# Shaping a nanobody against Abitram

A phenylalanine on a strand of Abitram, from Dictyostelium discoideum, offers its ring to both CDR1 and CDR2 of the starting nanobody. Around it lie hydrophobic strand residues, charged side chains and a loop rich in polar groups.

Target sequence: MRTLIERYYSQYYFIDTTITDPNLTEDQYVNQHTNELAVIGVAPSHPVLQQEISKIEFKENAINNEVSGVRKTGGFKLQSNTILCVITCSNGKEYFLRSCIKGKLLEINKELINNPSLLKTNHATSGFLAIVEPMIKDKFMENPGLIKFEEYHKLRNIPIQKGPVFLKDNTNDED

Starting nanobody: EVQLVESGGGLVQPGGSLRLSCAASGFTFSEYWMYWVRQAPGKGLEWVSEISPRGGYTKYPDSVKGRFTISRDNAKNTLYLQMNSLRPEDTAVYYCAKGTDSWETDYGSYDMDVRGQGTLVTVSS

In silico complex, binder last:
């Protein structure tokens, strides 16, 4: 059975092209819904998931990002490399998480401010970072550092958990 | 006026160590990303290391990872680069560079401001 994400999302990953070690990656996921909005979060390989998180801070204007008026004017515009939040760990390490795509910030996950542990326990679900309206919907791959789901899992040697596809054929997908 | 003054370079044998310093003035040092870059003879600038404003995030290219350590002392407005296990390929003029403030910095925007004369590191047997 395909997961909800597999049914309704196109899955991408944002990688730092200056890091070549497949075991020390600061990757983020980008899940584009069929309604074209993108959900940004922390990839399962990100080192912050192994850390004790002290706090998560969002940019001031991202916290105050409210759509106002009938025409919905304003909003925080993002480049792919715009820093959305800083994660401070109890040992003093910091991690910087980014928009991953060019677009308009619709929402940050304010629950992370009060409950940072959601990032670790639910990173792919209620622990998401932000929702972004992409600038270039048909040219999504023009965002630097963005790669598709299958290529990412090969690059990082991460097993893909598969559901049944066309009655469990003889395809064997190993780590 | 922003000033960056590098020091600590010299002649060292392969496998040796050096510690570079960069004295910063003319801006609020603790609010900015800082970098080390180097220029080998006849080559362009190469990024060597970066450090976040509070020092909690550091990053290195594979060519120096595990051998070089960037650090900062915000009370003294000083940036450091500890270089261990030096190789002939590390021979270059080393510069520190001022980045953007804590929220605008990324690895590809290159608002790196290189202003000093640099400090020469020569690794030779």
């Amino acid at each position: 059975m395909r997961t909800l994400i597999e049914r309704y999302y196109s899955q991408y990953y944002f990688i730092d092209t200056t890091i070549t070690d497949p075991n020390l990656t600061e990757d983020q996921y980008v899940n584009q819904h069929t309604n074209e909005l993108a959900v940004i979060g922390v990839a399962p390989s990100h080192p912050v998931l192994q850390q004790e998180i002290s706090k998560i801070e969002f940019k001031e204007n991202a916290i105050n990002n409210e759509v106002s008026g009938v025409r919905k004017t304003g909003g925080f515009k993002l480049q792919s490399n715009t820093i959305l939040c800083v994660i401070t760990c109890s040992n003093g390490k910091e991690y910087f998480l980014r928009s991953c795509i060019k677009g308009k910030l619709l929402e940050i996950n304010k629950e992370l401010i009060n409950n940072p542990s959601l990032l670790k326990t639910n990173h792919a679900t209620s622990g998401f970072l932000a929702i972004v309206e992409p600038m270039i919907k048909d040219k999504f791959m023009e965002n630097p550092g963005l790669i598709k789901f299958e290529e990412y899992h090969k690059l990082r040697n991460i097993p893909i958990q598969k559901g049944p596809v066309f009655l469990k054929d003889n395809t064997n997908d190993e780590d | 006026e922003v000033q960056l003054v590098e020091s600590g370079g010299g002649l060292v044998q392969p496998g040796g160590s050096l510690r570079l310093s960069c004295a910063a003035s003319g801006f609020t040092f603790s609010e900015y990303w800082m970098y080390w870059v180097r220029q080998a003879p006849g080559k362009g600038l190469e990024w060597v290391s970066e450090i976040s404003p509070r020092g909690g995030y550091t990053k290195y290219p594979d060519s120096v990872k595990g051998r070089f350590t960037i650090s900062r002392d915000n009370a003294k407005n000083t940036l450091y680069l500890q270089m261990n296990s030096l190789r002939p390929e590390d021979t270059a003029v080393y510069y520190c560079a001022k980045g953007t403030d804590s929220w605008e910095t990324d690895y590809g925007s290159y608002d790196m401001d290189v202003r000093g004369q640099g400090t020469l590191v020569t690794v030779s047997s």

All structures and outcomes here are computed, and none has been measured. Numbering is sequential along each chain, rather than by an antibody scheme.

## 1. W103F+D106Y

Q: In the binder's CDR3, W103 rests against target F58, K59, I83, C85 and V86, while D106 has no lasting partner. Does W103F+D106Y weaken predicted binding?

A: Yes, greatly, so the starting design stays. No reliable pose emerges. The smaller ring may cover the hydrophobic patch poorly, though either substitution could be responsible.

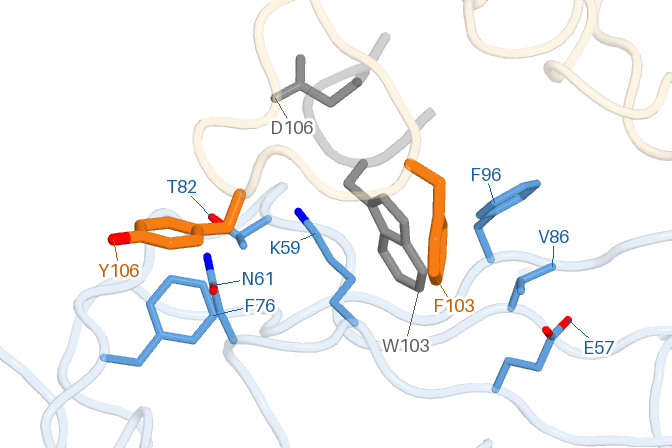
W103F+D106Y near target K59, V86 and F96, with old side chains gray, new ones orange and target residues blue. Only one of the repeated predictions is pictured each time, with dashes for its possible hydrogen bonds; the text counts only contacts that most of the models share.

## 2. W103L+T105Y+D106T

Q: Binder W103 covers that patch, whereas T105 and D106 make no steady contact. How does W103L+T105Y+D106T look for binding?

A: Poor; predicted binding deteriorates sharply, and the variant is dropped. Again the nanobody finds no convincing placement, and the shared loss of tryptophan is the likeliest cause.

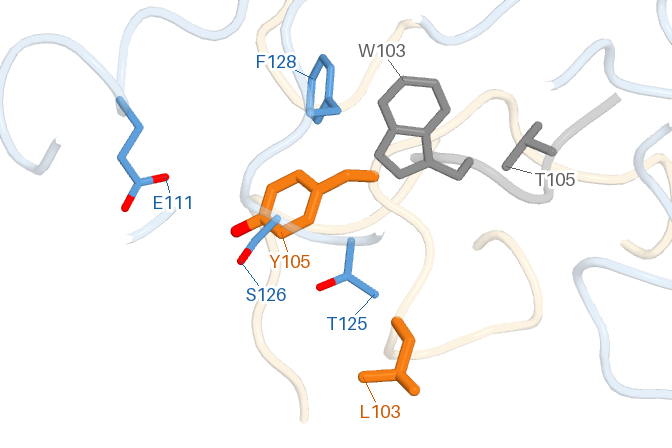
W103L+T105Y near target E111, T125, S126 and F128, with the old binder overlaid on the new pose.

## 3. E31K+S102F+Y107W

Q: Binder S102 grazes target I83, while E31 in CDR1 and Y107 in CDR3 lack stable partners. Does E31K+S102F+Y107W hold on as well as before?

A: Yes, about as well in the prediction, and it is not adopted. F102 meets target V86 and F96, W107 reaches target K77, L78 and Q79, and K31 stays free. Extra contact need not bring a gain.

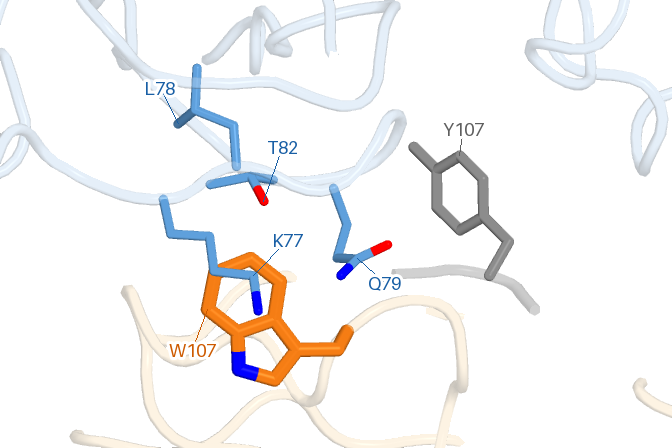
Y107W beside target K77, L78 and Q79, with the old binder overlaid on the new pose.

## 4. K59R+S102F+D106T

Q: Binder K59, in CDR2, forms a salt bridge with target D16, hydrogen-bonds to T18 and touches I19. Binder S102 and D106 make little or no contact. Does K59R+S102F+D106T improve binding?

A: Yes, predicted binding improves, and this becomes the best design so far. R59 keeps only target I19, F102 covers target V86 and F96, and T106 hydrogen-bonds to target R98. Burying hydrophobic surface plausibly helps, but no substitution can be credited alone.

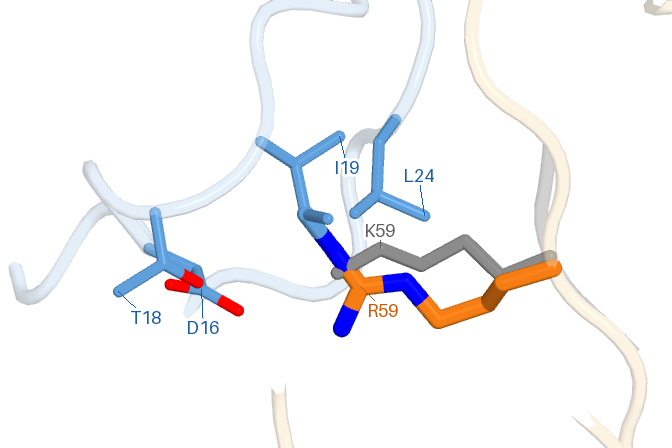
K59R beside target D16, T18, I19 and L24.

## 5. T58Y+R59K

Q: In CDR2, T58 has no regular partner and R59 leans on target I19. Does T58Y+R59K enhance predicted affinity?

A: No, it is comparable, and neither is kept. Lysine regains its bonds to target D16 and T18, and Y58 brushes target K93. Binder K65 loses a salt bridge to target D21, perhaps offsetting those gains.

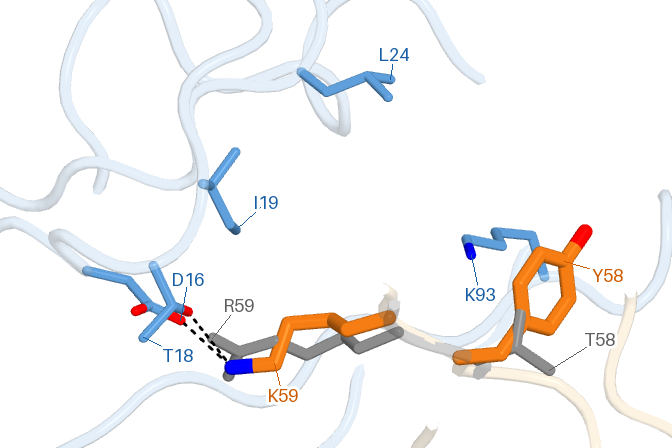
T58Y+R59K with target D16, T18, I19 and K93.

## 6. T106E

Q: Binder T106 hydrogen-bonds to target R98. Does T106E make the nanobody a weaker binder?

A: Yes, it is predicted to be weaker, so threonine stays. Glutamate forms no salt bridge with target R98 and only skims N81. Binder Y107 also leaves target D16 and R98, suggesting that the longer, charged side chain unsettles the loop.

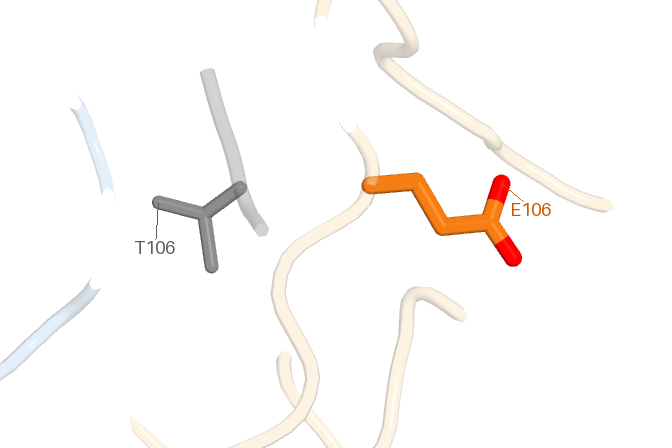
T106E, with the old binder overlaid on the new pose and no target residue near enough to draw.

## 7. F102S+W103F+T105F

Q: Binder F102 covers target V86 and F96, W103 fills the adjoining patch, and T105 hydrogen-bonds to target N81. How does F102S+W103F+T105F look for binding?

A: Poor; modelled binding falls steeply, and the variant is discarded. S102 loses contact, F103 retains only target K59 and V86, and F105 touches target I83. Shrinking both neighboring aromatics probably uncovers too much hydrophobic surface.

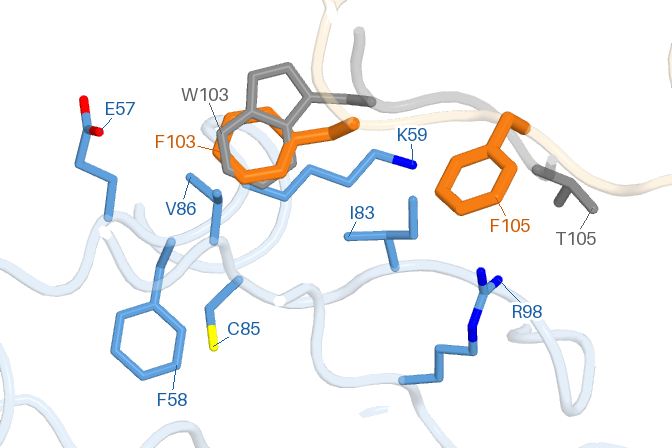
W103F+T105F among target F58, K59, I83, C85 and V86.

## 8. K65Y

Q: The binder's framework residue K65 pairs with the charge of target D21. Does K65Y hold on as well as before?

A: Yes, and slightly better by prediction, so it is carried forward. Tyrosine hydrogen-bonds to target D21 and lies against D21 and P22. Its ring may add useful surface while its hydroxyl preserves a polar link.

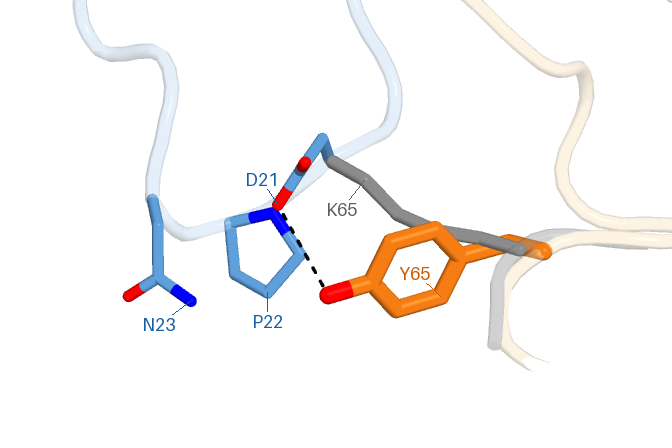
K65Y beside target D21, P22 and N23.

## 9. R59K+D62N+Y107W

Q: Binder R59 now hydrogen-bonds to target T18, framework D62 touches target T20, and Y107 contacts target D16, N81 and R98. Does R59K+D62N+Y107W improve on the best design so far?

A: No, computed binding is on a par, and nothing is adopted. Lysine bridges to target D16 and N62 stays against target T20, but W107 keeps only target N81. Gains and losses may cancel.

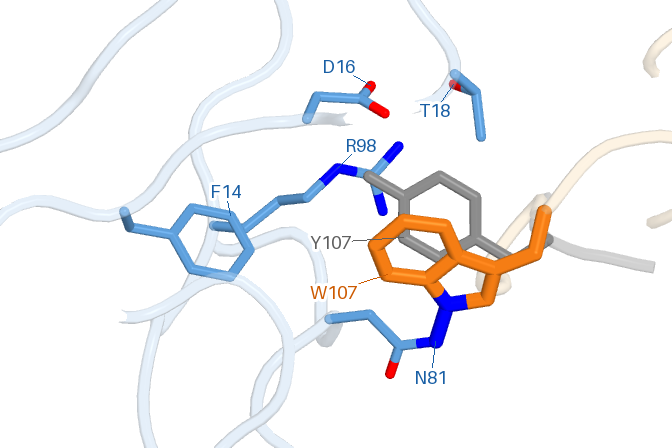
Y107W with target F14, D16, N81 and R98.

## 10. S52N

Q: Binder S52, in CDR2, hydrogen-bonds to target E94 and sits against F96. Does S52N enhance predicted affinity?

A: No, it is greatly diminished, so serine stays. Asparagine keeps the same partners, so its own contacts do not explain the drop. Binder F102 loses target F96, which hints at crowding around that ring.

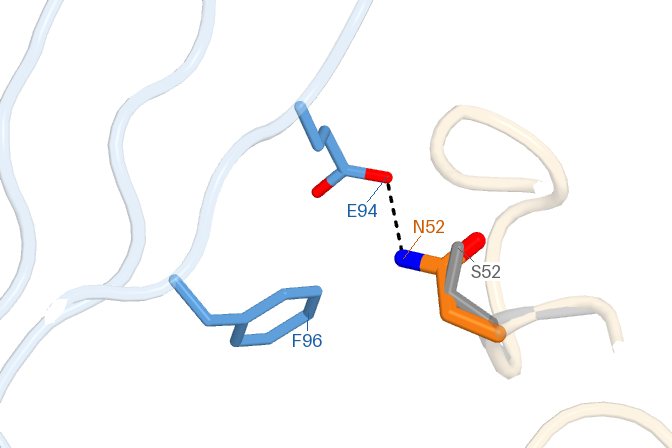
S52N beside target E94 and F96.

## 11. D62Q+Y107W

Q: Binder D62 touches target T20, while Y107 hydrogen-bonds to target D16 and lies along D16, N81 and R98. Does D62Q+Y107W weaken binding?

A: No, predicted binding is stronger, and both are kept. Q62 just grazes target T20, while W107 spans target F14, D16, N81 and R98. The broader ring may help, as may removing a negative charge near the acidic target loop. Y107W brings no net gain in steps 3 and 9, so context seems to matter.

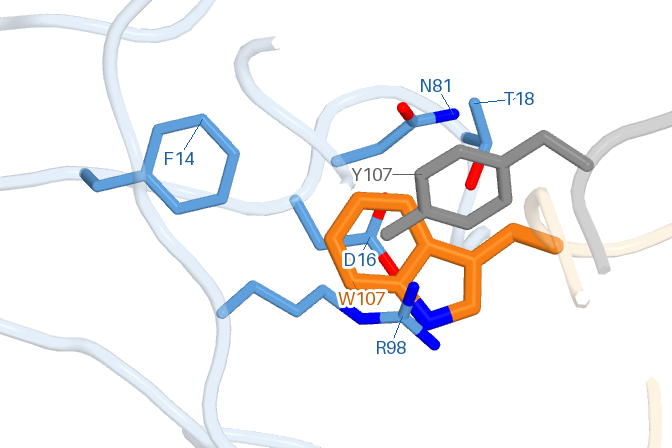
Y107W among target F14, D16, T18, N81 and R98.

## 12. F102L+T106N

Q: Binder F102 covers target V86 and F96, and T106 now only brushes target N81. How does F102L+T106N look for binding?

A: Unremarkable, with predicted binding about unchanged, and neither is kept. L102 reaches the same partners and N106 has no steady one. Position 102 apparently accepts a hydrophobic side chain without a ring.

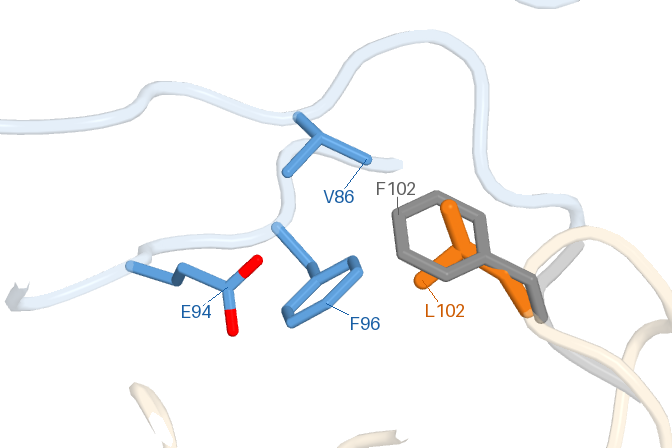
F102L beside target V86, E94 and F96.

## 13. R59K+T105H

Q: Binder R59 now forms a salt bridge with target D16 and touches I19, while T105 rests on target I83. Does R59K+T105H hold on as well as before?

A: Yes, and even better in the model, so both are carried forward. Lysine bonds to target D16 and T18, and H105 hydrogen-bonds to target R98, including through the backbone. Earlier variants containing R59K come out level, which points toward histidine without isolating it.

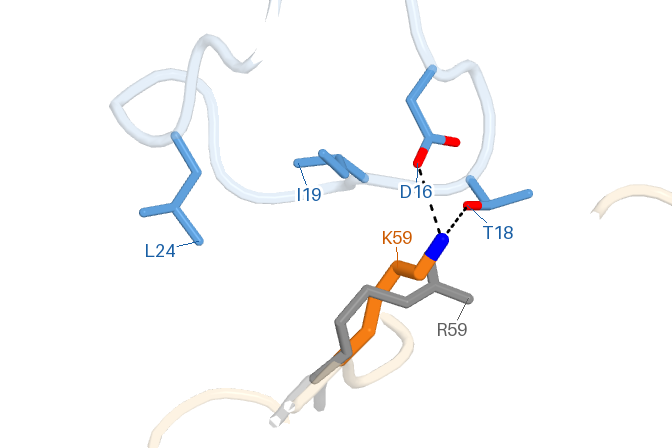
R59K beside target D16, T18, I19 and L24.

## 14. Y57R

Q: Binder Y57, in CDR2, hydrogen-bonds to target E26 and lies against E26, E94 and F96. Does Y57R improve binding?

A: No, expected binding is on a par, and tyrosine stays. Arginine forms a salt bridge with target E26 and contacts L24 and F96, apparently an even trade.

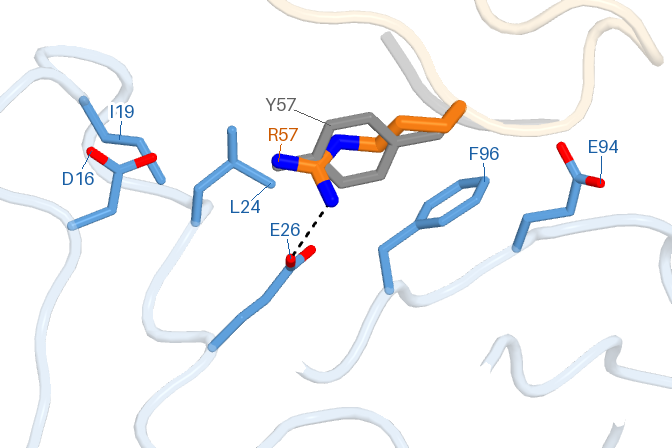
Y57R among target L24, E26, E94 and F96.

## 15. E31K+S109P+Y110A

Q: Binder E31 in CDR1 and S109 and Y110 in CDR3 have no persistent target contacts. Does E31K+S109P+Y110A enhance predicted affinity?

A: No, it is comparable, and the variant is set aside. The replacements also stay unengaged, which probably explains the tolerance.

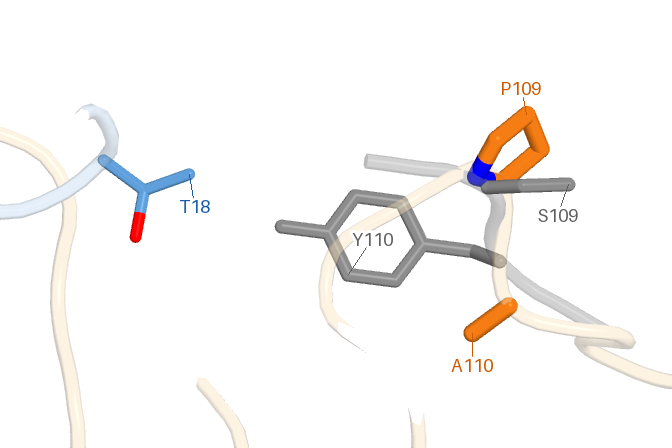
S109P+Y110A with target T18.

## 16. T106Y

Q: Binder T106 sits against target N81. Does T106Y weaken binding?

A: No, predicted binding is essentially unchanged, and threonine stays. Tyrosine touches the same residue, so its extra bulk seems to add little.

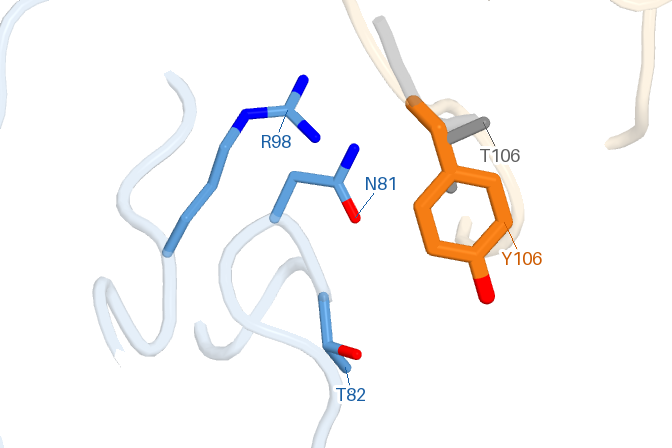
T106Y near target N81, T82 and R98.

## The resulting design

The overall best design comes from step 13. It carries D62Q+K65Y+S102F+T105H+D106T+Y107W, with position 59 back to lysine, and is predicted to bind far better than the start, through a confidently modelled interface.

Final sequence: EVQLVESGGGLVQPGGSLRLSCAASGFTFSEYWMYWVRQAPGKGLEWVSEISPRGGYTKYPQSVYGRFTISRDNAKNTLYLQMNSLRPEDTAVYYCAKGTDFWEHTWGSYDMDVRGQGTLVTVSS

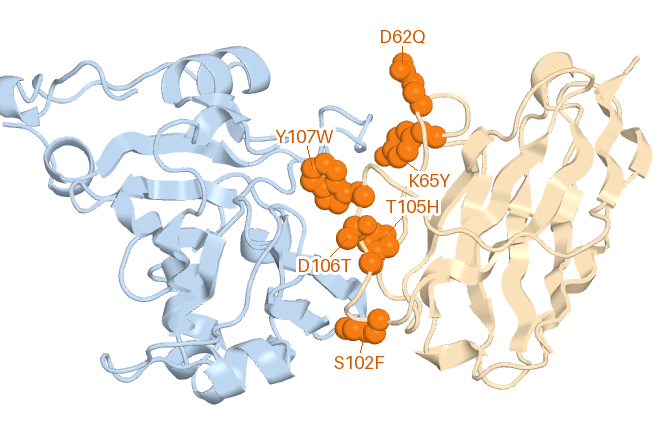
The final complex, with the target pale blue, the binder pale orange and side chains that differ from the start as orange spheres.

## What Abitram wants from a binder

The predictions favor a hydrophobic CDR3 center: tryptophan at binder 103 over target F58, I83, C85 and V86, and phenylalanine or leucine at 102 against target V86 and F96. Beside it, the favored combinations place H105 against target R98 and W107 across target F14, D16, N81 and R98.

In CDR2, they favor a small serine at 52 next to target E94 and F96, tyrosine or arginine at 57 facing target E26, and a positive side chain at 59 near target D16. The framework also reaches the target loop, where Y65 helps slightly and neutral Q62 belongs to a favorable pair.

The predictions argue against asparagine at binder 52, glutamate at 106 and replacing W103, although that tryptophan is only ever changed alongside other residues.